The target is a bacterial antidote protein of the HigA family, and the binder is a nanobody.

Target sequence: MLDNIHPGEVLMEEFLQAYGISQNRLGREIGMSPRAINEIVHGKRSITANSALRIAKFFGTSPEFWLNLQTSYDLEEAAKTVDLKGIKAVLAGGAGGINALEVREKDPGYASKSGAKDLKRRGKI

Starting nanobody: DVQLQASGGGSVQAGGSLRLSCVASQNLSRMFVLGWYRQVPGSQRERVALIIEENTLYAGSVEGRFTISRDNAKNSIYLQMNNLKPEDSAVYYCRASNNRYYWGQGTQVTVSS

Computed backbone of the complex, before any changes:
Amino acid sequence: MLDNIHPGEVLMEEFLQAYGISQNRLGREIGMSPRAINEIVHGKRSITANSALRIAKFFGTSPEFWLNLQTSYDLEEAAKTVDLKGIKAVLAGGAGGINALEVREKDPGYASKSGAKDLKRRGKI
Amino acid sequence: DVQLQASGGGSVQAGGSLRLSCVASQNLSRMFVLGWYRQVPGSQRERVALIIEENTLYAGSVEGRFTISRDNAKNSIYLQMNNLKPEDSAVYYCRASNNRYYWGQGTQVTVSS
């Protein structure tokens, strides 16, 4: 099973170590405490819009690079525990999204336009 | 569940060139970091070159001699290696990553003096 990689590991391995920059130096350069940076690197603190903007400016990435890493991490972690069985899609097939992918692996009895029961339970849209 | 296949290794004399290729089984546009690493037996795998968005990063020992690139239409990552030195001899691995790391199989590069 492949590990879910927190964006803090990417920051440490592919940026700080690769450029030879310490956590303390990063903190000075982007105006964040060494504790906050250490917590991000160890996966104990999420990258937020604020920290993404700071890190992105310093390293020359987009802020979206960091936020997309965080979002991918968070979705995979949440998918381990979130129970979606009781949620019925309003549209057949889930209209293509992360939720559609996760739901589609399940029960064939709920897969779309089949079954008059499902239509009946949805009622009028 | 991306699978990567590296190729293009071989033997070359010092000063020569090689081009490594790495073909992905799925669209690389979903990847956040692309790269090449190398490993000499008995050592840890070391970073050679990365692509992160529009930026490239190179190990100091290869800067100016190696060029990493990508071709999204072919789902491929390349490493152009010029002015090769014996110390460049290693097994080269490509990697693509998002919130997971996907490694290719190694391809051997041997540079004779």
């Amino acid at each position: 099973m492949l590990d879910n990689i927190h964006p803090g590991e990417v920051l440490m391995e592919e940026f700080l170590q690769a450029y030879g920059i310490s956590q303390n130096r990063l903190g000075r350069e982007i105006g964040m405490s060494p504790r906050a940076i250490n917590e991000i690197v160890h996966g104990k603190r999420s990258i937020t819009a604020n920290s993404a903007l700071r890190i992105a400016k310093f390293f020359g990435t987009s802020p979206e690079f960091w936020l997309n890493l965080q979002t991918s991490y968070d979705l995979e972690e949440a998918a381990k525990t979130v129970d979606l069985k009781g949620i019925k899609a309003v549209l057949a097939g889930g209209a293509g999204g992360i939720n559609a992918l996760e739901v589609r692996e399940k029960d064939p009895g709920y897969a779309s336009k089949s079954g008059a029961k499902d239509l009946k339970r949805r009622g009028k849209i | 569940d991306v699978q990567l296949q590296a190729s293009g290794g071989g033997s070359v004399q010092a000063g020569g060139s090689l081009r490594l290729s790495c073909v992905a089984s799925q669209n690389l546009s979903r990847m956040f970091v692309l790269g090449w690493y190398r490993q000499v037996p008995g050592s840890q795998r070391e970073r050679v070159a990365l692509i992160i968005e529009e930026n490239t990063l190179y190990a100091g020992s290869v800067e100016g001699r190696f060029t990493i690139s990508r071709d999204n239409a072919k789902n491929s990552i390349y490493l152009q290696m010029n002015n090769l030195k014996p110390e460049d001899s290693a097994v080269y691995y490509c990697r693509a990553s998002n919130n997971r790391y996907y490694w290719g199989q190694g391809t051997q590069v041997t540079v004779s003096s």

The site combines helical target residues, including Glu9, Glu14, Phe15, Phe65 and Glu76, with loop residues near the N-terminus and from Gly60 to Ser62. Numbering is sequential along each chain, with no antibody scheme. All structures and outcomes here are computed, not measured. Each candidate carries substitutions in the nanobody and is compared with the working design, the best so far.

If we introduce Asn98His, does predicted binding go down?

Prediction: Yes, it drops. In CDR3, asparagine only grazes target Leu69, and histidine grazes Leu69 and Ser72. Neighbouring binder Asn99 loses its hydrogen bond to target Asn4, and binder Arg47 its packing against target Glu14. The ring may unsettle the fit.

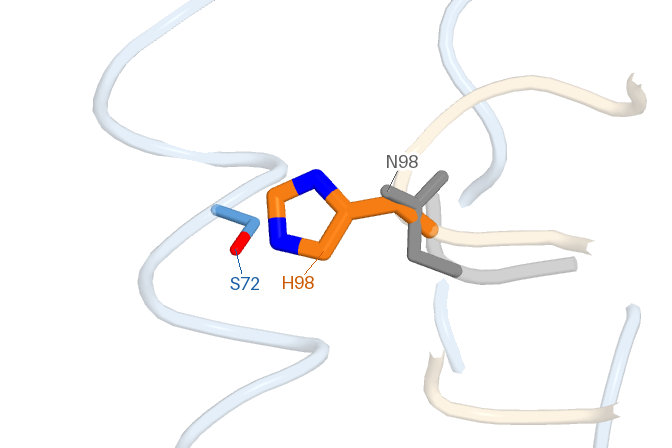
Asn98His near target Ser72, with the old side chain gray, the new one orange and target residues blue. Only one of the repeated predictions is pictured each time, with dashes for its possible hydrogen bonds; the text counts only contacts that most of the models share.

Should we expect Arg30Ser to leave binding intact, or change it?

Prediction: Leave it about intact. Neither side chain makes steady target contact from this CDR1 position, so the charge seems dispensable. The working design keeps Arg30.

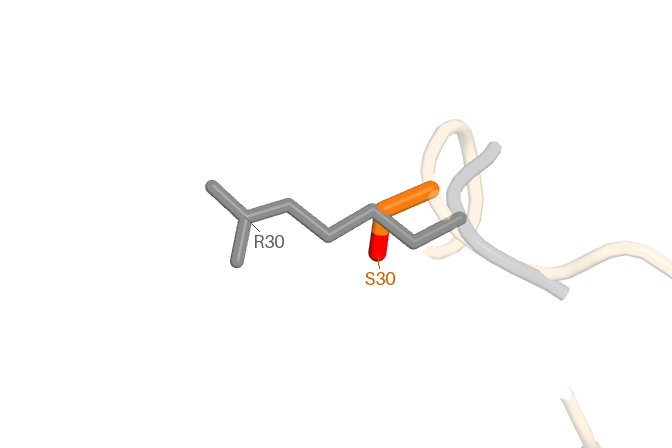
Arg30Ser, with no target residue close enough to draw.

Which word fits the modelled binding of Asn55Ile/Asn99Ser/Arg100Gly: stronger or weaker?

Prediction: Weaker, with no reliable placement on the target. Previously, Asn55 in CDR2 hydrogen-bonded to the target's Gly60 backbone. In CDR3, Asn99 bonded to target Asn4, Glu76 and the Ile5 backbone, while Arg100 formed a salt bridge with Glu76. Several polar links are at stake, and no single substitution can be blamed.

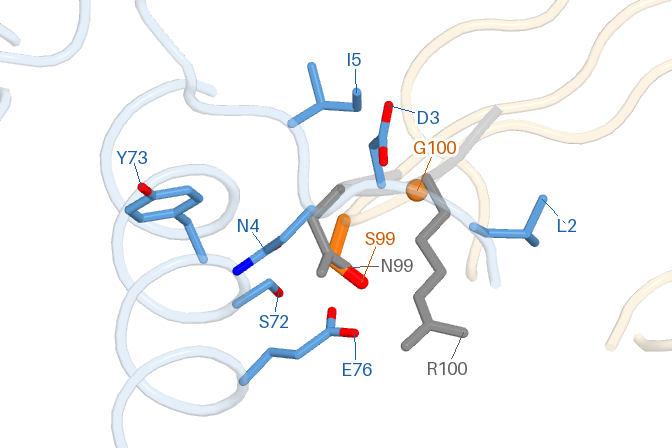
Asn99Ser and Arg100Gly laid onto the earlier pose, near target Asn4, Ile5 and Glu76.

In which direction, if any, does Glu53Gln move predicted binding?

Prediction: Sharply downward. The CDR2 glutamate hydrogen-bonds to both the backbone and side chain of target Ser62 and rests against Phe65. Glutamine is similar in size, yet yields no trustworthy pose, suggesting that the charged carboxylate, with its two accepting oxygens, matters.

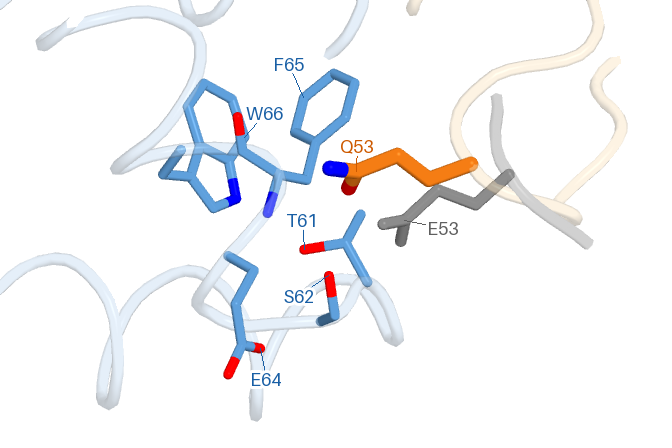
Glu53Gln laid onto the earlier pose, near target Ser62 and Phe65.

True or false: Leu57Ser and the working design are predicted to bind about equally?

Prediction: False; the candidate binds better. Leucine in CDR2 packs against target Tyr19, which serine only brushes. The contacts do not explain the gain. Ser57 joins the working design.

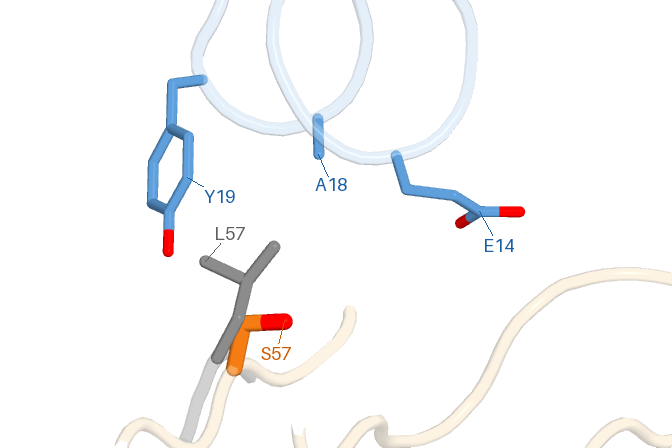
Leu57Ser near target Glu14, Ala18 and Tyr19.

Is Leu50Trp/Ser57Val/Arg95Gln expected to gain or lose affinity?

Prediction: To lose a great deal, with no dependable pose. Leu50 in CDR2 lay against target Glu14, Arg95 in CDR3 formed a salt bridge with it, and Ser57 skimmed target Tyr19. Crowding by tryptophan and loss of the charge are both plausible causes, but cannot be separated here.

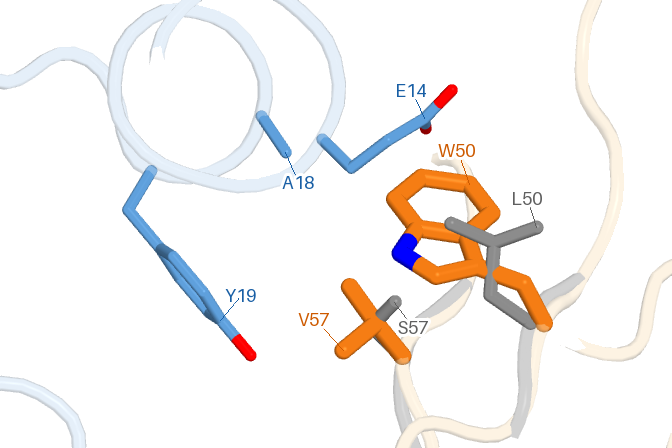
Leu50Trp and Ser57Val laid onto the earlier pose, near target Glu14, Ala18 and Tyr19.

If we introduce Asn98His with Ser57 in place, does predicted binding go down?

Prediction: Yes, it falls. Histidine trades slight contact with target Leu69 for a hydrogen bond to Ser72. However, binder Val33 stops packing against target Phe65, and binder Glu53 against target Ser62. The new bond apparently does not repay those losses.

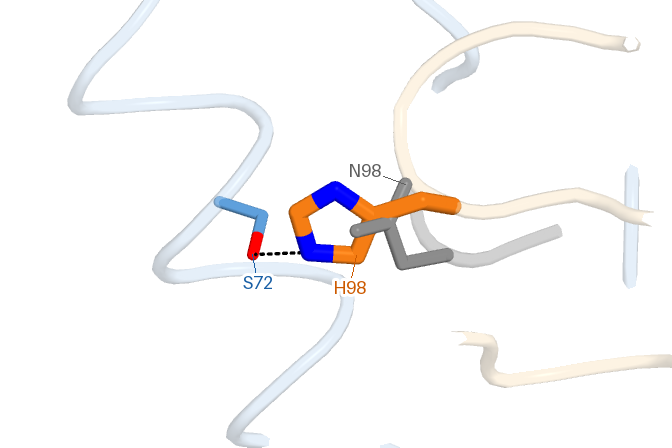
Asn98His beside target Ser72.

Should we expect Glu53Ile to preserve binding, or change it?

Prediction: Change it, much for the worse, leaving the pose uncertain. Isoleucine might suit target Phe65, but its side chain cannot hydrogen-bond to Ser62. Together with the glutamine result, this points to a need for the carboxylate.

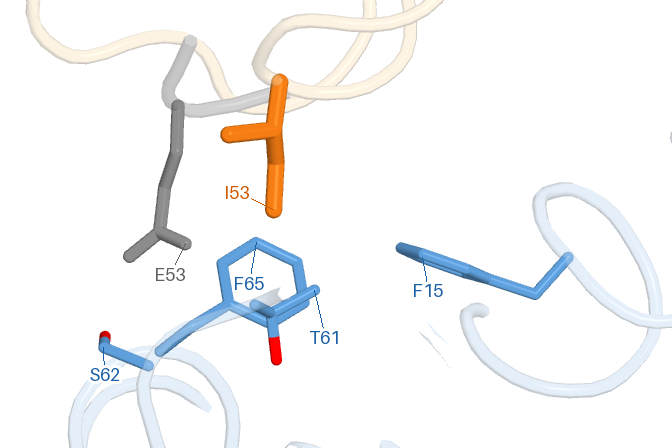
Glu53Ile near target Ser62 and Phe65.

Is the modelled binding of Arg100Lys stronger or weaker?

Prediction: Stronger. Lysine retains the salt bridge to target Glu76 and also packs against Leu2, Asp3 and Asn4. Its slimmer tip may fit more easily beside the target's N-terminus. Lys100 is carried forward.

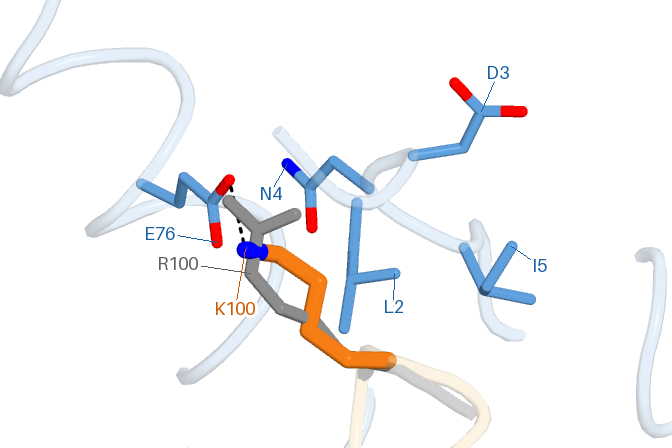
Arg100Lys near target Leu2, Asp3, Asn4 and Glu76.

Which way, if at all, does Ile52Met/Glu53Arg/Ser57Gly shift predicted binding?

Prediction: Steeply downward, and no convincing pose emerges. In CDR2, Ile52 sat against target Phe15 and Phe65, Glu53 held Ser62, and Ser57 lightly touched Tyr19. Reversing the charge at 53 is a likely cause, given the single substitutions there, though this candidate does not isolate it.

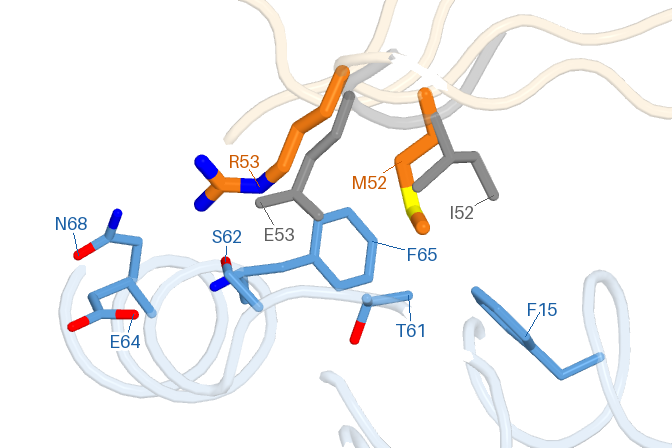
Ile52Met and Glu53Arg laid onto the earlier pose, near target Phe15, Ser62 and Phe65.

True or false: adding Asn98His alongside Ser57 and Lys100 leaves predicted binding about equal?

Prediction: False; the candidate binds worse. Both side chains merely graze target Leu69, so the contacts do not account for it. Histidine is nonetheless disfavoured in every background tried.

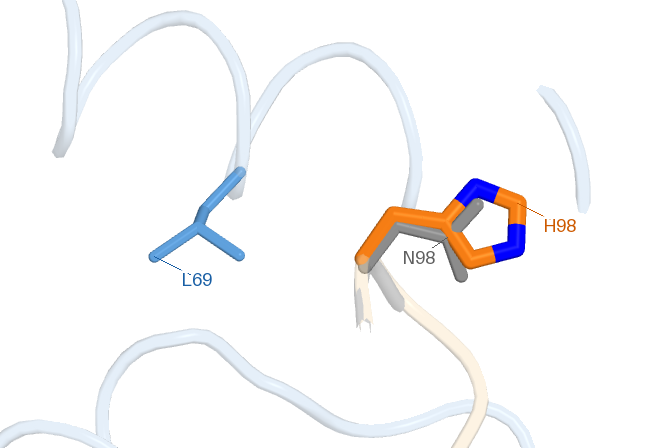
Asn98His beside target Leu69.

Is Lys100Ser expected to gain or lose affinity?

Prediction: To lose heavily. Short, neutral serine gives up the salt bridge to target Glu76 and only skims the N-terminal residues. The binder shifts, and its Arg47 and Tyr101 lose packing against target Glu14 and Glu9, respectively. A long, positive side chain seems to anchor this loop.

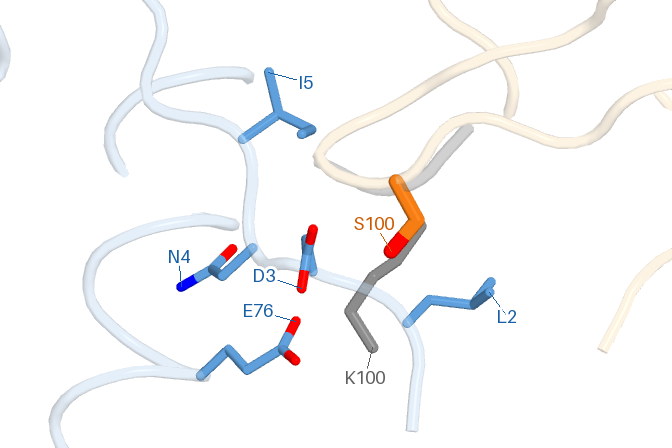
Lys100Ser near target Leu2, Asp3, Asn4, Ile5 and Glu76.

If we introduce Arg95Leu, does predicted binding go down?

Prediction: Yes, it declines. Leucine cannot replace the salt bridge to target Glu14 and makes no steady target contact. Binder Tyr101 also loses its hold on target Glu9, so arginine may support the surrounding fit too.

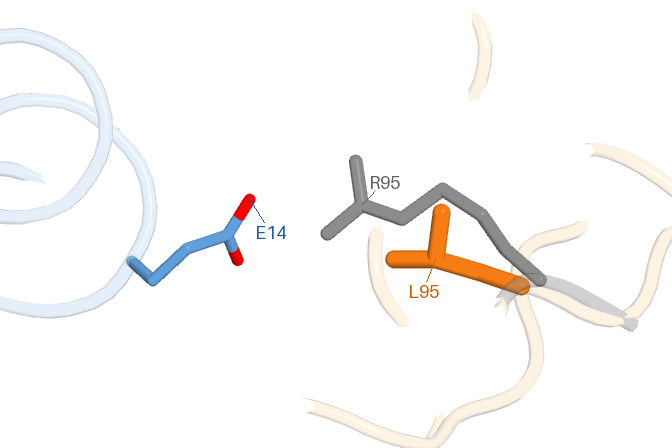
Arg95Leu near target Glu14.

Should we expect Tyr101Glu to leave binding intact, or alter it?

Prediction: Alter it, for the worse. This CDR3 tyrosine packs against target Ile5 and Glu9 and hydrogen-bonds to Glu9. Glutamate only brushes Leu2 and Ile5, and its charge probably suits this acidic patch poorly. Framework Tyr37 and Arg47 also lose hydrogen bonds, to target Glu14 and the Glu13 backbone respectively.

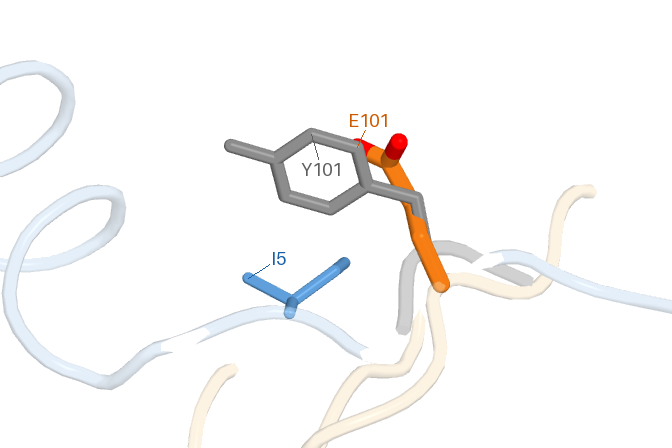
Tyr101Glu near target Ile5, with the old binder laid onto the new pose.

Which describes the modelled binding of Met31Arg/Val33Ile/Ser97Leu: stronger or weaker?

Prediction: Stronger. Positions 31 in CDR1 and 97 in CDR3 had no steady contact; now Arg31 packs against target Asn68, and Leu97 against Glu14. Ile33 keeps valine's contact with target Phe65 and also reaches Glu14. The added packing may outweigh binder Phe32 losing contact with target Phe65, Asn68 and Leu69. All three substitutions are kept, with their individual contributions unknown.

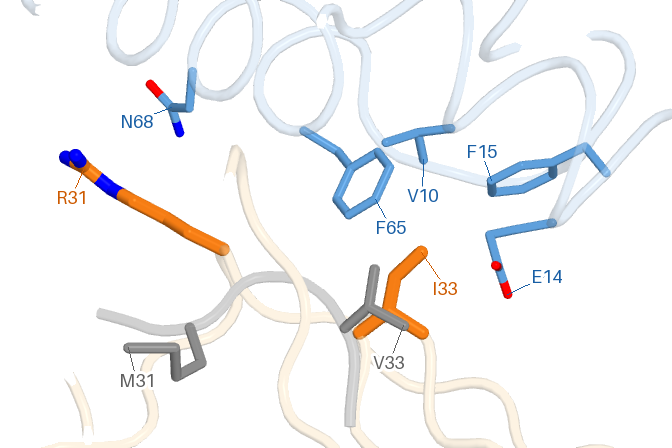
Met31Arg and Val33Ile near target Glu14, Phe65 and Asn68.

In which direction, if any, does Asn55Ser move predicted binding?

Prediction: Neither way, to any clear degree. The hydrogen bond to the target's Gly60 backbone disappears, while binder Arg95 gains one to the backbone of target Lys124. The original bond may be minor, or its loss offset. Asn55 stays.

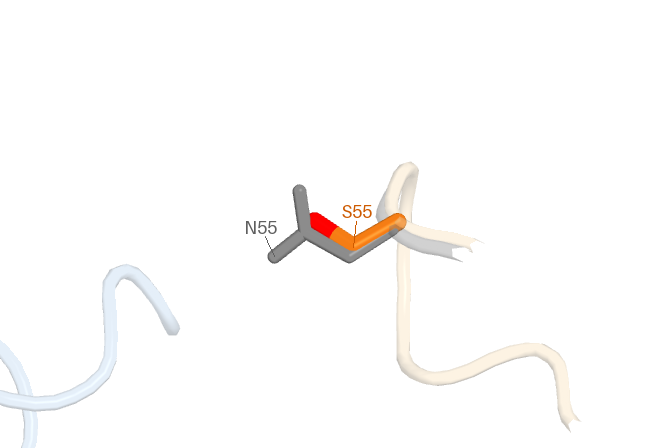
Asn55Ser, with the old binder laid onto the new pose and no target residue close enough to draw.

The best design overall carries Met31Arg/Val33Ile/Leu57Ser/Ser97Leu/Arg100Lys. It is predicted to bind far better than the starting nanobody, with a confidently modelled interface.

Final nanobody: DVQLQASGGGSVQAGGSLRLSCVASQNLSRRFILGWYRQVPGSQRERVALIIEENTSYAGSVEGRFTISRDNAKNSIYLQMNNLKPEDSAVYYCRALNNKYYWGQGTQVTVSS

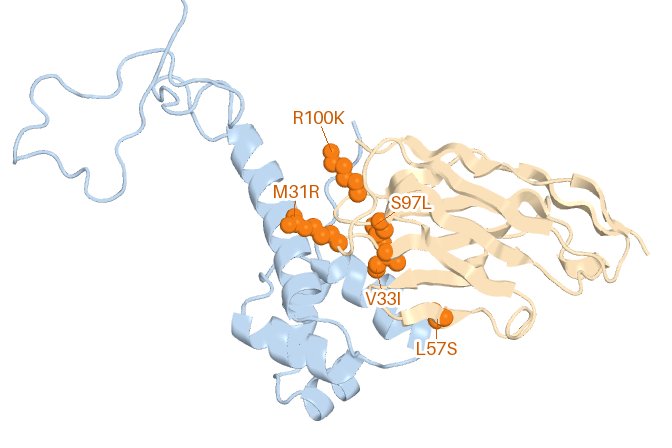
The final complex, with the target pale blue, the binder pale orange and side chains that differ from the start as orange spheres.

Against this target, the predictions favour glutamate at binder position 53 to hold target Ser62, arginine at 95 to pair with Glu14, and a long positive side chain at 100 for Glu76, with lysine ahead of arginine. They also favour tyrosine at 101, against target Ile5 and Glu9. Binder Arg47, Ile52 and Asn99 supply further charge pairing, aromatic-facing packing and hydrogen bonds, though none is tested alone.

Around these anchors, the models prefer serine to leucine at 57, and Arg31, Ile33 and Leu97 as a group, packing around target Asn68, Phe65 and Glu14. Positions 30 and 55 tolerate serine. The predictions argue against histidine at 98, glutamate at 101, and removing the charge at 53, 95 or 100.